Mutations in an antibody Fv modelled against a Methylococcaceae DUF1902 protein

The target was a DUF1902 domain-containing protein from Methylococcaceae.

Target sequence: MNQPLKISAQWDEEAHVWVATSNDVAGLAIEASTIDGLIERLKIVIPELMALNHQELTGDELPFMLDGFMTTRTHAH

Starting Fv, numbered sequentially along each chain: VH: EVQLQQSGADLVKPGASVKLSCTASGFSITDYLMHWVKQRPEQGLEWIGRINPELDSIKYDPKFQGKATITTDTSSNTAYLQLSSLTSEDTAVYYCASSPQAMPGLLQYWGQGTSVTVSS VL: DIQMTQSPASLSASVGETVTITCRASGNIEGQLAWYQQKQGKSPQLLVYSASYLMDGVPSRFSGSGSGTQYSLKINSLQPEDFGSYYCQHNYTYILTFGGGTKLEIK

Predicted structure:
């Protein structure tokens, strides 16, 4: 039984991108301009990075959860 | 063959600016992060910053904020480092390096370095 | 910012000896550490990533280890081509920081 990998997403104000990191996937630090783009990139990168790090993969699927936040603003008028 | 080719050595006066180039062959810079690293004579390596050319996202070490400006031209597959208000402390060899976007701290490919000498 | 303290600053050894270089981080970097070799007059070359994984083509006499704040590069049975400078580097905070370097010289 696999618990989902915990992925954190944070908006980087200086670089204007979402950044995904994880304590469960060593060295993960990928960027994308949108959350949807970040998720699609994670689906590709997570298995590759875990294989490069010799992390054990169990089961046919690799579930992950994405937790994050953004502060933004809008015009009052 | 993967290669990062840097511009040639520069001798510049204090207070001037210089712009260094780093042209990639064998890969597109939009698939990588492009980094700049400083090495003063007989000193260690200092990371200046990097750009993700795909997203135009840039990060600098705080020590180089205002000193360094990193840009790219994706049509020529080239990254640039501009150094402003040069002083003798800017005399160094400057390397470009590239990292895979999946492992952005992994400086996999390195250019040959560009020597910048600041003298009056 | 997380500081990297690399030791020793210089080291003399003979061919065939085993040496160990250490890096200490001022905070937990969770294995996000790389090792680079720089031979005299050349660009740095990546040897080890994620603390312990060797780049393709790096001889097995190199090994990286460590976790948390303490990391080491061990070179077994030194060869003439191993002499040069070695640097550790982290990217845990998205600002890459190098250690001060270790000059490995032939005795």
């Amino acid at each position: 039984m696999n618990q989902p990998l915990k992925i954190s997403a944070q908006w980087d104000e200086e670089a204007h991108v979402w950044v995904a990191t994880s304590n469960d996937v060593a060295g993960l630090a990928i960027e994308a301009s949108t959350i949807d783009g970040l998720i699609e990139r994670l689906k590709i990168v997570i298995p590759e990075l875990m294989a490069l790090n010799h992390q054990e993969l169990t089961g046919d699927e690799l579930p992950f959860m994405l937790d994050g936040f953004m502060t933004t603003r809008t015009h009052a008028h | 063959e993967v290669q990062l080719q840097q511009s040639g050595a520069d001798l510049v006066k204090p207070g001037a600016s210089v712009k260094l180039s780093c042209t990639a062959s064998g890969f597109s810079i939009t698939d990588y992060l492009m980094h700049w690293v400083k090495q003063r004579p007989e000193q260690g390596l200092e990371w200046i910053g990097r750009i993700n050319p795909e997203l135009d996202s840039i990060k600098y070490d705080p020590k180089f904020q205002g000193k360094a400006t990193i840009t790219t031209d994706t049509s020529s597959n080239t990254a640039y480092l501009q150094l402003s208000s040069l002083t003798s402390e800017d005399t160094a060899v400057y390397y470009c390096a590239s990292s895979p976007q999946a492992m952005p701290g992994l400086l996999q490919y390195w250019g040959q370095g560009t020597s910048v000498t600041v003298s009056s | 910012d997380i500081q990297m303290t690399q030791s020793p600053a210089s080291l003399s050894a003979s061919v065939g000896e085993t040496v160990t270089i250490t890096c200490r981080a001022s905070g937990n970097i969770e294995g996000q550490l790389a090792w680079y070799q720089q031979k005299q007059g050349k660009s740095p070359q990546l040897l080890v990533y994620s603390a312990s994984y060797l780049m393709d083509g790096v001889p097995s006499r190199f090994s990286g280890s460590g976790s948390g704040t303490q990391y080491s590069l061990k070179i077994n049975s030194l060869q003439p081509e191993d002499f040069g400078s070695y640097y550790c580097q982290h990217n845990y905070t998205y600002i890459l920081t190098f250690g001060g370097g270790t000059k490995l010289e032939i005795k």

All structures and effects on binding were computed predictions, presumably reasonable estimates but not measurements.

Carrying heavy-chain Ser57Asp, the Fv was predicted to bind more weakly than the baseline, initially the starting design. Ser57 in CDR-H2 had hydrogen-bonded to target Glu31, and the mutant could not be placed reliably on the target. Aspartate probably introduced repulsion where a neutral hydroxyl had suited the acidic partner.

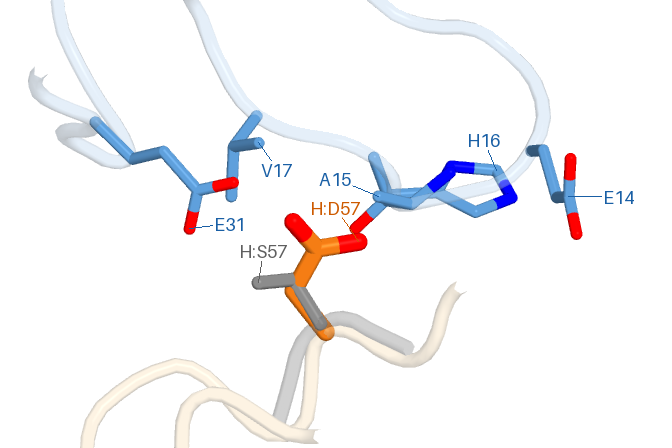
Heavy-chain Ser57Asp overlaid on the earlier pose near target Glu14, Ala15, His16, Val17 and Glu31, with the old side chain gray, the new one orange and target residues blue. In every panel, a dashed line is a polar contact in that particular model; the description keeps to bonds found in a majority of the models.

With heavy-chain Arg50Gln, the Fv likely ranked below the baseline as a binder. Arg50 in CDR-H2 had formed a salt bridge with target Glu31, which neutral glutamine could not reproduce. The mutant's binding geometry was uncertain, but the result suggested that positive charge mattered here.

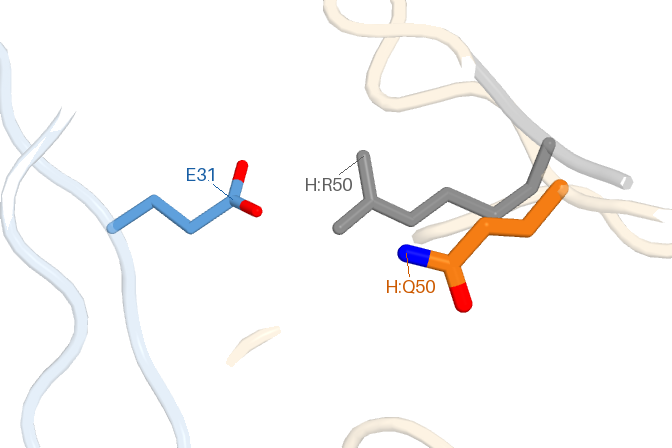
Heavy-chain Arg50Gln with target Glu31.

Predicted binding after heavy-chain Ile58Met was on par with the baseline. Both side chains at this CDR-H2 position only grazed target Glu14 and Ala15, so the exchange apparently had little to gain or lose.

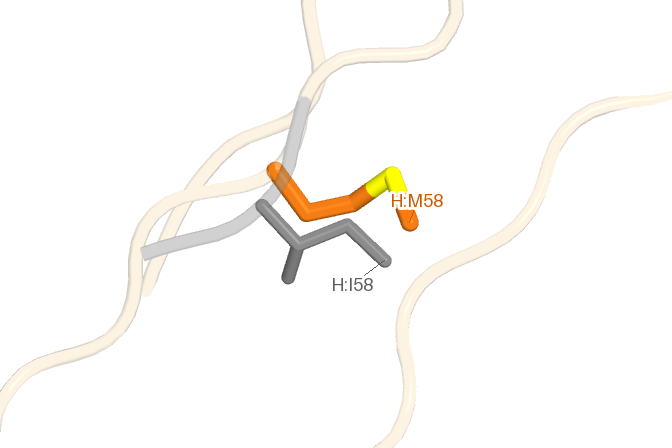
Heavy-chain Ile58Met, with no target residue close enough to be drawn.

The light-chain Tyr94Arg mutant had a higher computed affinity than the baseline. Tyr94 in CDR-L3 had rested against target Val19. Arginine kept that contact and added salt bridges to target Asp12 and Glu31, although light-chain Ser50 lost its hydrogen bond to target Asn53. A long side chain with a positive tip plausibly suited a hydrophobic spot flanked by acids. This mutant became the baseline.

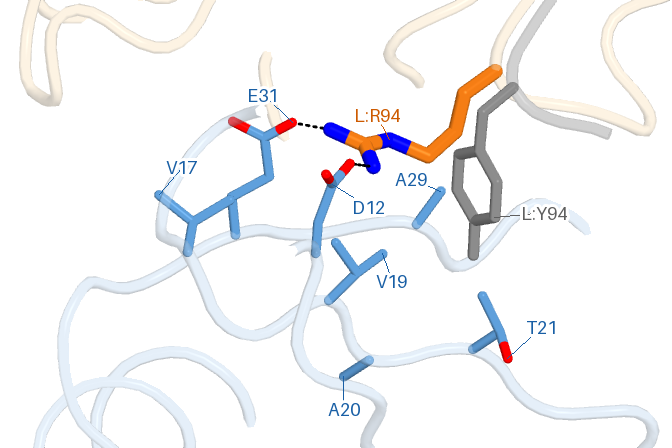
Light-chain Tyr94Arg with target Asp12, Val17, Val19, Thr21 and Glu31.

Together, heavy-chain Arg50Pro and Leu55Ile greatly decreased the predicted affinity. Arg50 had paired with target Glu31, and Leu55, also in CDR-H2, had lain against target Val17, Glu31 and Ala32. No dependable model of the complex emerged. Losing the arginine's charge was a plausible cause, as with glutamine, and proline might have distorted the backbone, but the effects of the two mutations could not be separated.

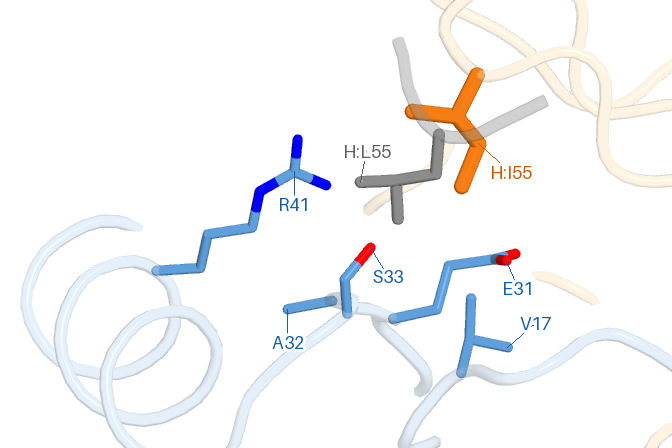
Heavy-chain Leu55Ile, from the double mutant, with target Val17, Glu31, Ala32, Ser33 and Arg41.

Heavy-chain Pro104Ala was predicted to be highly beneficial for binding relative to the baseline. Pro104 in CDR-H3 had packed against target Ala29. Alanine preserved this packing and added a hydrogen bond between the two backbones, probably because it has the amide hydrogen that proline lacks. Other contacts shifted too. Heavy-chain Ser57 switched from target Glu31 to the backbone of target Ala15, and heavy-chain Lys59 settled against target Asp12 and Glu14. Light-chain Arg94 lost its salt bridge to target Asp12, and light-chain Tyr53 lost contact with target His54. The mutation was carried forward with light-chain Tyr94Arg.

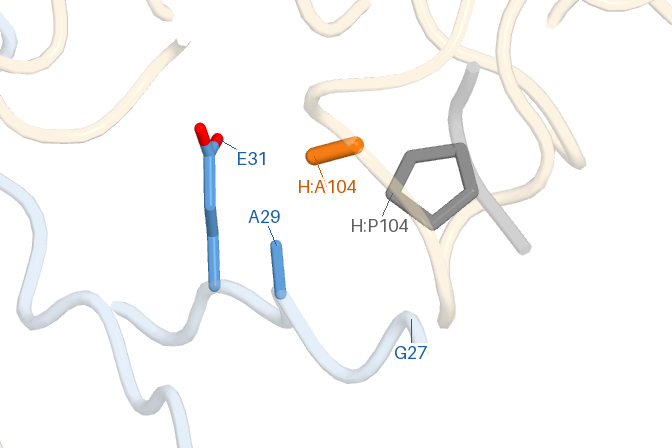
Heavy-chain Pro104Ala with target Gly27, Ala29 and Glu31.

Carrying heavy-chain Leu55Tyr, the Fv formed a weaker predicted interaction than the baseline. Tyrosine kept leucine's contacts with target Val17 and Ala32, exchanged target Glu31 for Ser33, and hydrogen-bonded to target Arg41. Light-chain Arg94 also gained polar contacts with target Gln10 and Asp12. These additions did not compensate, perhaps because the flat ring fitted the surface less well than leucine.

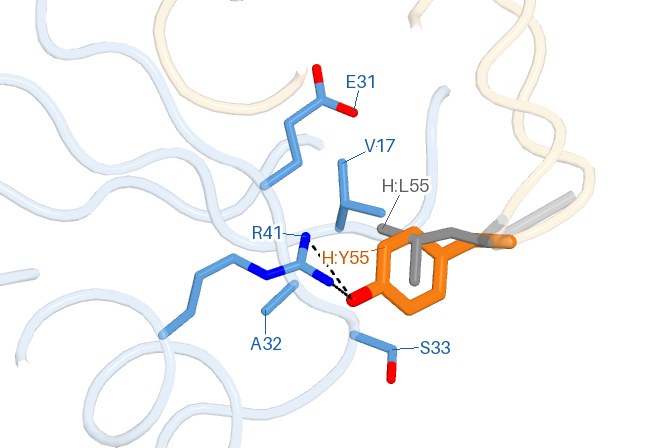
Heavy-chain Leu55Tyr with target Val17, Glu31, Ala32, Ser33 and Arg41.

With light-chain Asn91Thr, the Fv likely ranked below the baseline. Neither residue at this CDR-L3 position touched the target consistently, and salt bridges actually appeared from heavy-chain Lys59 to target Glu14 and from light-chain Arg94 to target Asp12. The contacts did not explain the decline.

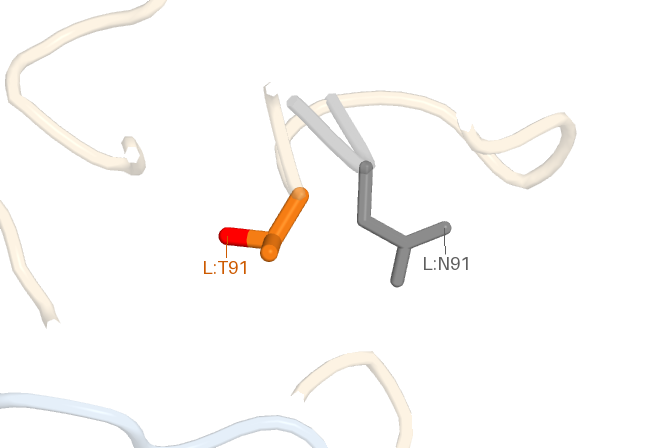
Light-chain Asn91Thr, with no target residue close enough to be drawn.

Modelled binding after light-chain Gln32Arg was about equal to that of the baseline. Gln32 in CDR-L1 had by then only brushed target Thr21, whereas arginine lay against it and hydrogen-bonded to both Thr21 and target Asn23. Heavy-chain Lys59 and light-chain Arg94 also gained contacts. The cost of ordering a flexible side chain and stripping its water may have offset the new bonds, and the baseline was retained.

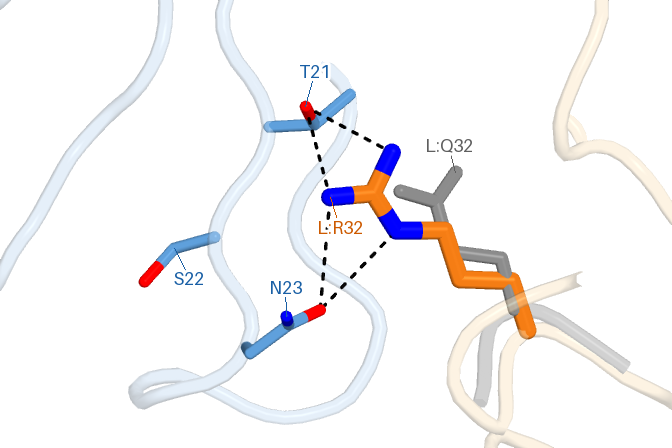
Light-chain Gln32Arg with target Thr21, Ser22 and Asn23.

The light-chain Glu30Asn mutant had a computed affinity similar to the baseline's. This CDR-L1 position made only marginal contact with target Asn23 before and after, suggesting that its negative charge mattered little.

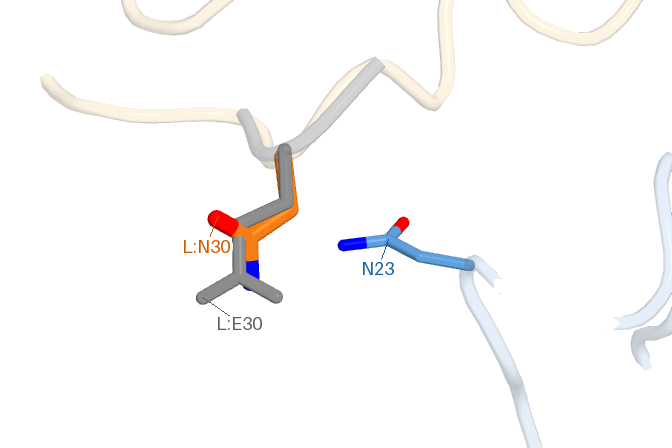
Light-chain Glu30Asn with target Asn23.

Light-chain Tyr49Asn decreased the predicted affinity. Although a framework residue, Tyr49 had covered target Ala26, Gly27 and Asn53 and hydrogen-bonded to Asn53. The shorter asparagine scarcely reached any of them. The ring probably supplied both a broad surface for the small target residues and the reach needed for the hydrogen bond.

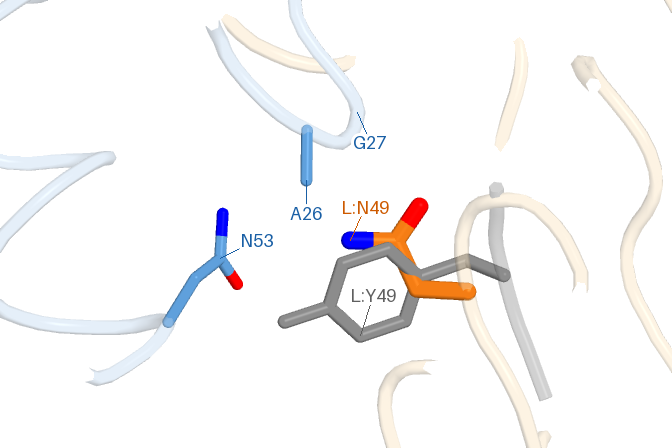
Light-chain Tyr49Asn with target Ala26, Gly27 and Asn53.

Heavy-chain Lys59Asp was predicted to be severely detrimental to binding. Lys59 in CDR-H2 had lain against target Asp12 and Glu14, forming a salt bridge with Asp12, while aspartate made no lasting contact. Hydrogen bonds also disappeared from heavy-chain Ser57 to target Ala15, and from heavy-chain Tyr60 and Gln65 to target Glu14. Reversing the charge apparently repelled this acidic patch and loosened the neighbouring contacts, a loss that a restored salt bridge from light-chain Arg94 to target Asp12 did not offset.

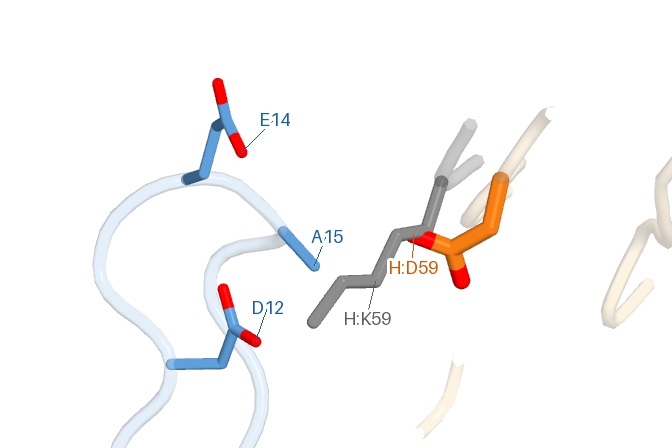
Heavy-chain Lys59Asp with target Asp12, Glu14 and Ala15.

Carrying heavy-chain Leu55Val, the Fv was expected to bind more weakly than the baseline. Where leucine had packed against target Val17, Glu31 and Ala32, valine only skimmed target Val17, Glu31 and Ser33. Taken with the tyrosine mutant, this suggested that the site needed leucine's particular length and shape.

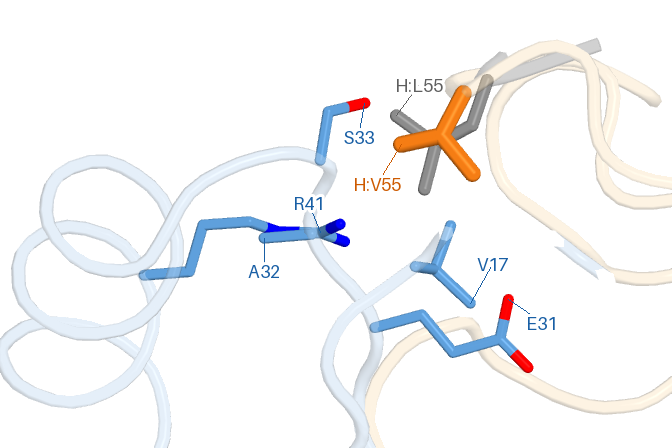
Heavy-chain Leu55Val with target Val17, Glu31, Ala32, Ser33 and Arg41.

With heavy-chain Ala104Leu, the Fv likely ranked below the baseline. Leucine kept the backbone hydrogen bond and packing with target Ala29 and extended to target Ile30 and Glu31. Heavy-chain Asn52 also came against target Glu31, but heavy-chain Leu55 lost contact with target Val17. The extra bulk may have crowded Glu31 and unsettled CDR-H2, implying that this position needed a small side chain as well as a free amide.

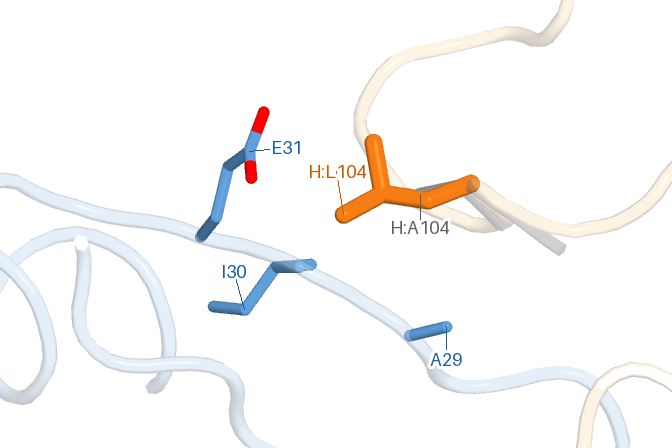
Heavy-chain Ala104Leu with target Ala29, Ile30 and Glu31.

Predicted binding after light-chain Tyr53Trp was comparable to that of the baseline. Both rings at this CDR-L2 position rested on target Ala26 and Asn53, and tryptophan also reached target Gln55. Either aromatic residue seemed adequate, and tyrosine was kept.

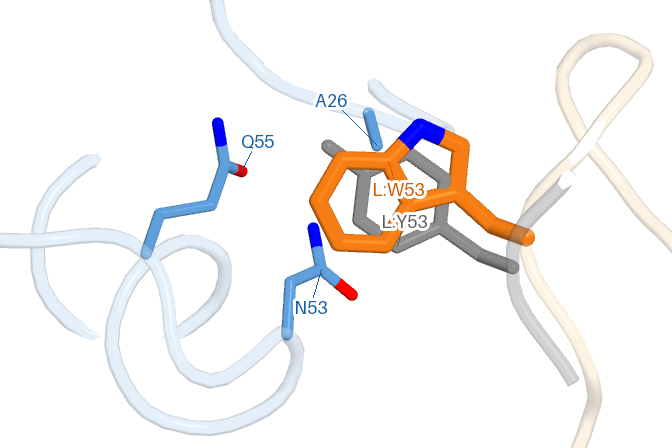
Light-chain Tyr53Trp with target Ala26, Asn53 and Gln55.

The mutant combining heavy-chain Gly105Leu and light-chain Gln32Arg had a higher computed affinity than the baseline. Gly105 in CDR-H3 had hardly touched target Ala29, whereas leucine packed against it. Arg32 again replaced a glancing contact with hydrogen bonds to target Thr21 and Asn23. Heavy-chain Lys59 gained a salt bridge to target Glu14, and light-chain Arg94 bonded to target Gln10 and Asp12. Because Gln32Arg alone had been neutral, the added hydrophobic packing was a plausible source of the gain, but Gly105Leu was not tested alone and the two might have cooperated. Both entered the baseline.

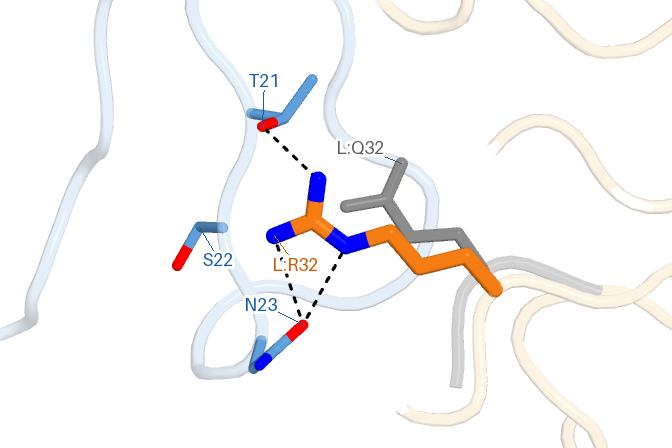
Light-chain Gln32Arg, from the double mutant, with target Thr21, Ser22 and Asn23.

Together, heavy-chain Gln101Lys and light-chain Ser50Phe left the predicted affinity essentially unaltered. Gln101 in CDR-H3 had lightly touched target Ala29, Ile30, Glu31 and Arg41, and lysine placed a positive charge close to that arginine. In CDR-L2, phenylalanine kept serine's contact with target Ala26 and reached target Asn23, but gave up a hydrogen bond to the backbone of target Gly27. Heavy-chain Met103 also lost its backbone bond to target Ala29. Gains and losses may have cancelled, and neither mutation was kept.

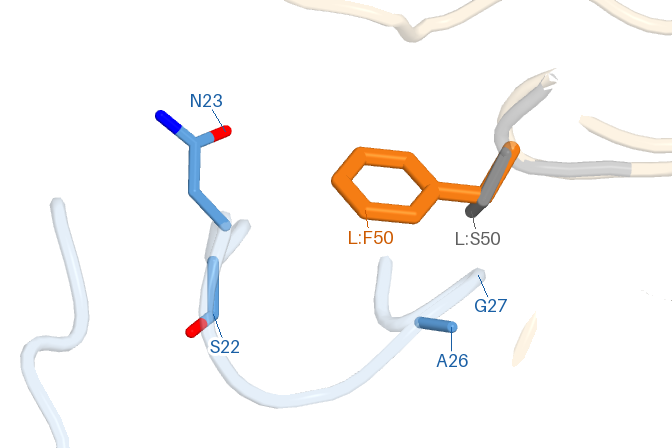
Light-chain Ser50Phe, from the double mutant, with target Asn23, Ala26 and Gly27.

The best design carried heavy-chain Pro104Ala and Gly105Leu with light-chain Gln32Arg and Tyr94Arg. Its interface was modelled with confidence, and it was predicted to bind far better than the starting Fv.

Final sequence: VH: EVQLQQSGADLVKPGASVKLSCTASGFSITDYLMHWVKQRPEQGLEWIGRINPELDSIKYDPKFQGKATITTDTSSNTAYLQLSSLTSEDTAVYYCASSPQAMALLLQYWGQGTSVTVSS VL: DIQMTQSPASLSASVGETVTITCRASGNIEGRLAWYQQKQGKSPQLLVYSASYLMDGVPSRFSGSGSGTQYSLKINSLQPEDFGSYYCQHNYTRILTFGGGTKLEIK

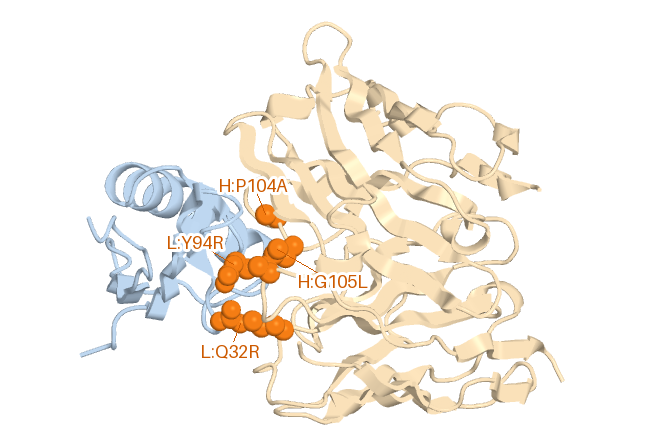
The whole final complex, with the target pale blue, the Fv pale orange and side chains differing from the start shown as orange spheres.

Overall, the predictions favored positive charge facing the target's Asp12, Glu14 and Glu31, supplied by heavy-chain Arg50 and Lys59 and light-chain Arg94. They also favored backbone hydrogen bonding between CDR-H3 and target Ala29, with a small, non-proline residue at heavy-chain position 104. Leucine was preferred at heavy-chain position 55, against target Val17, Glu31 and Ala32, and tyrosine at light-chain position 49, over target Ala26, Gly27 and Asn53. Heavy-chain Leu105 against target Ala29 was favored in combination with light-chain Arg32, which bonded to target Thr21 and Asn23.

The predictions disfavored aspartate at heavy-chain positions 57 and 59, loss of heavy-chain Arg50, valine or tyrosine at heavy-chain position 55, bulk at heavy-chain position 104, asparagine at light-chain position 49 and threonine at light-chain position 91. Heavy-chain position 58 and light-chain positions 30 and 53 tolerated the substitutions tried. Matching charge and shape while leaving the CDR-H3 backbone free to bond appeared to matter more than simply adding contacts.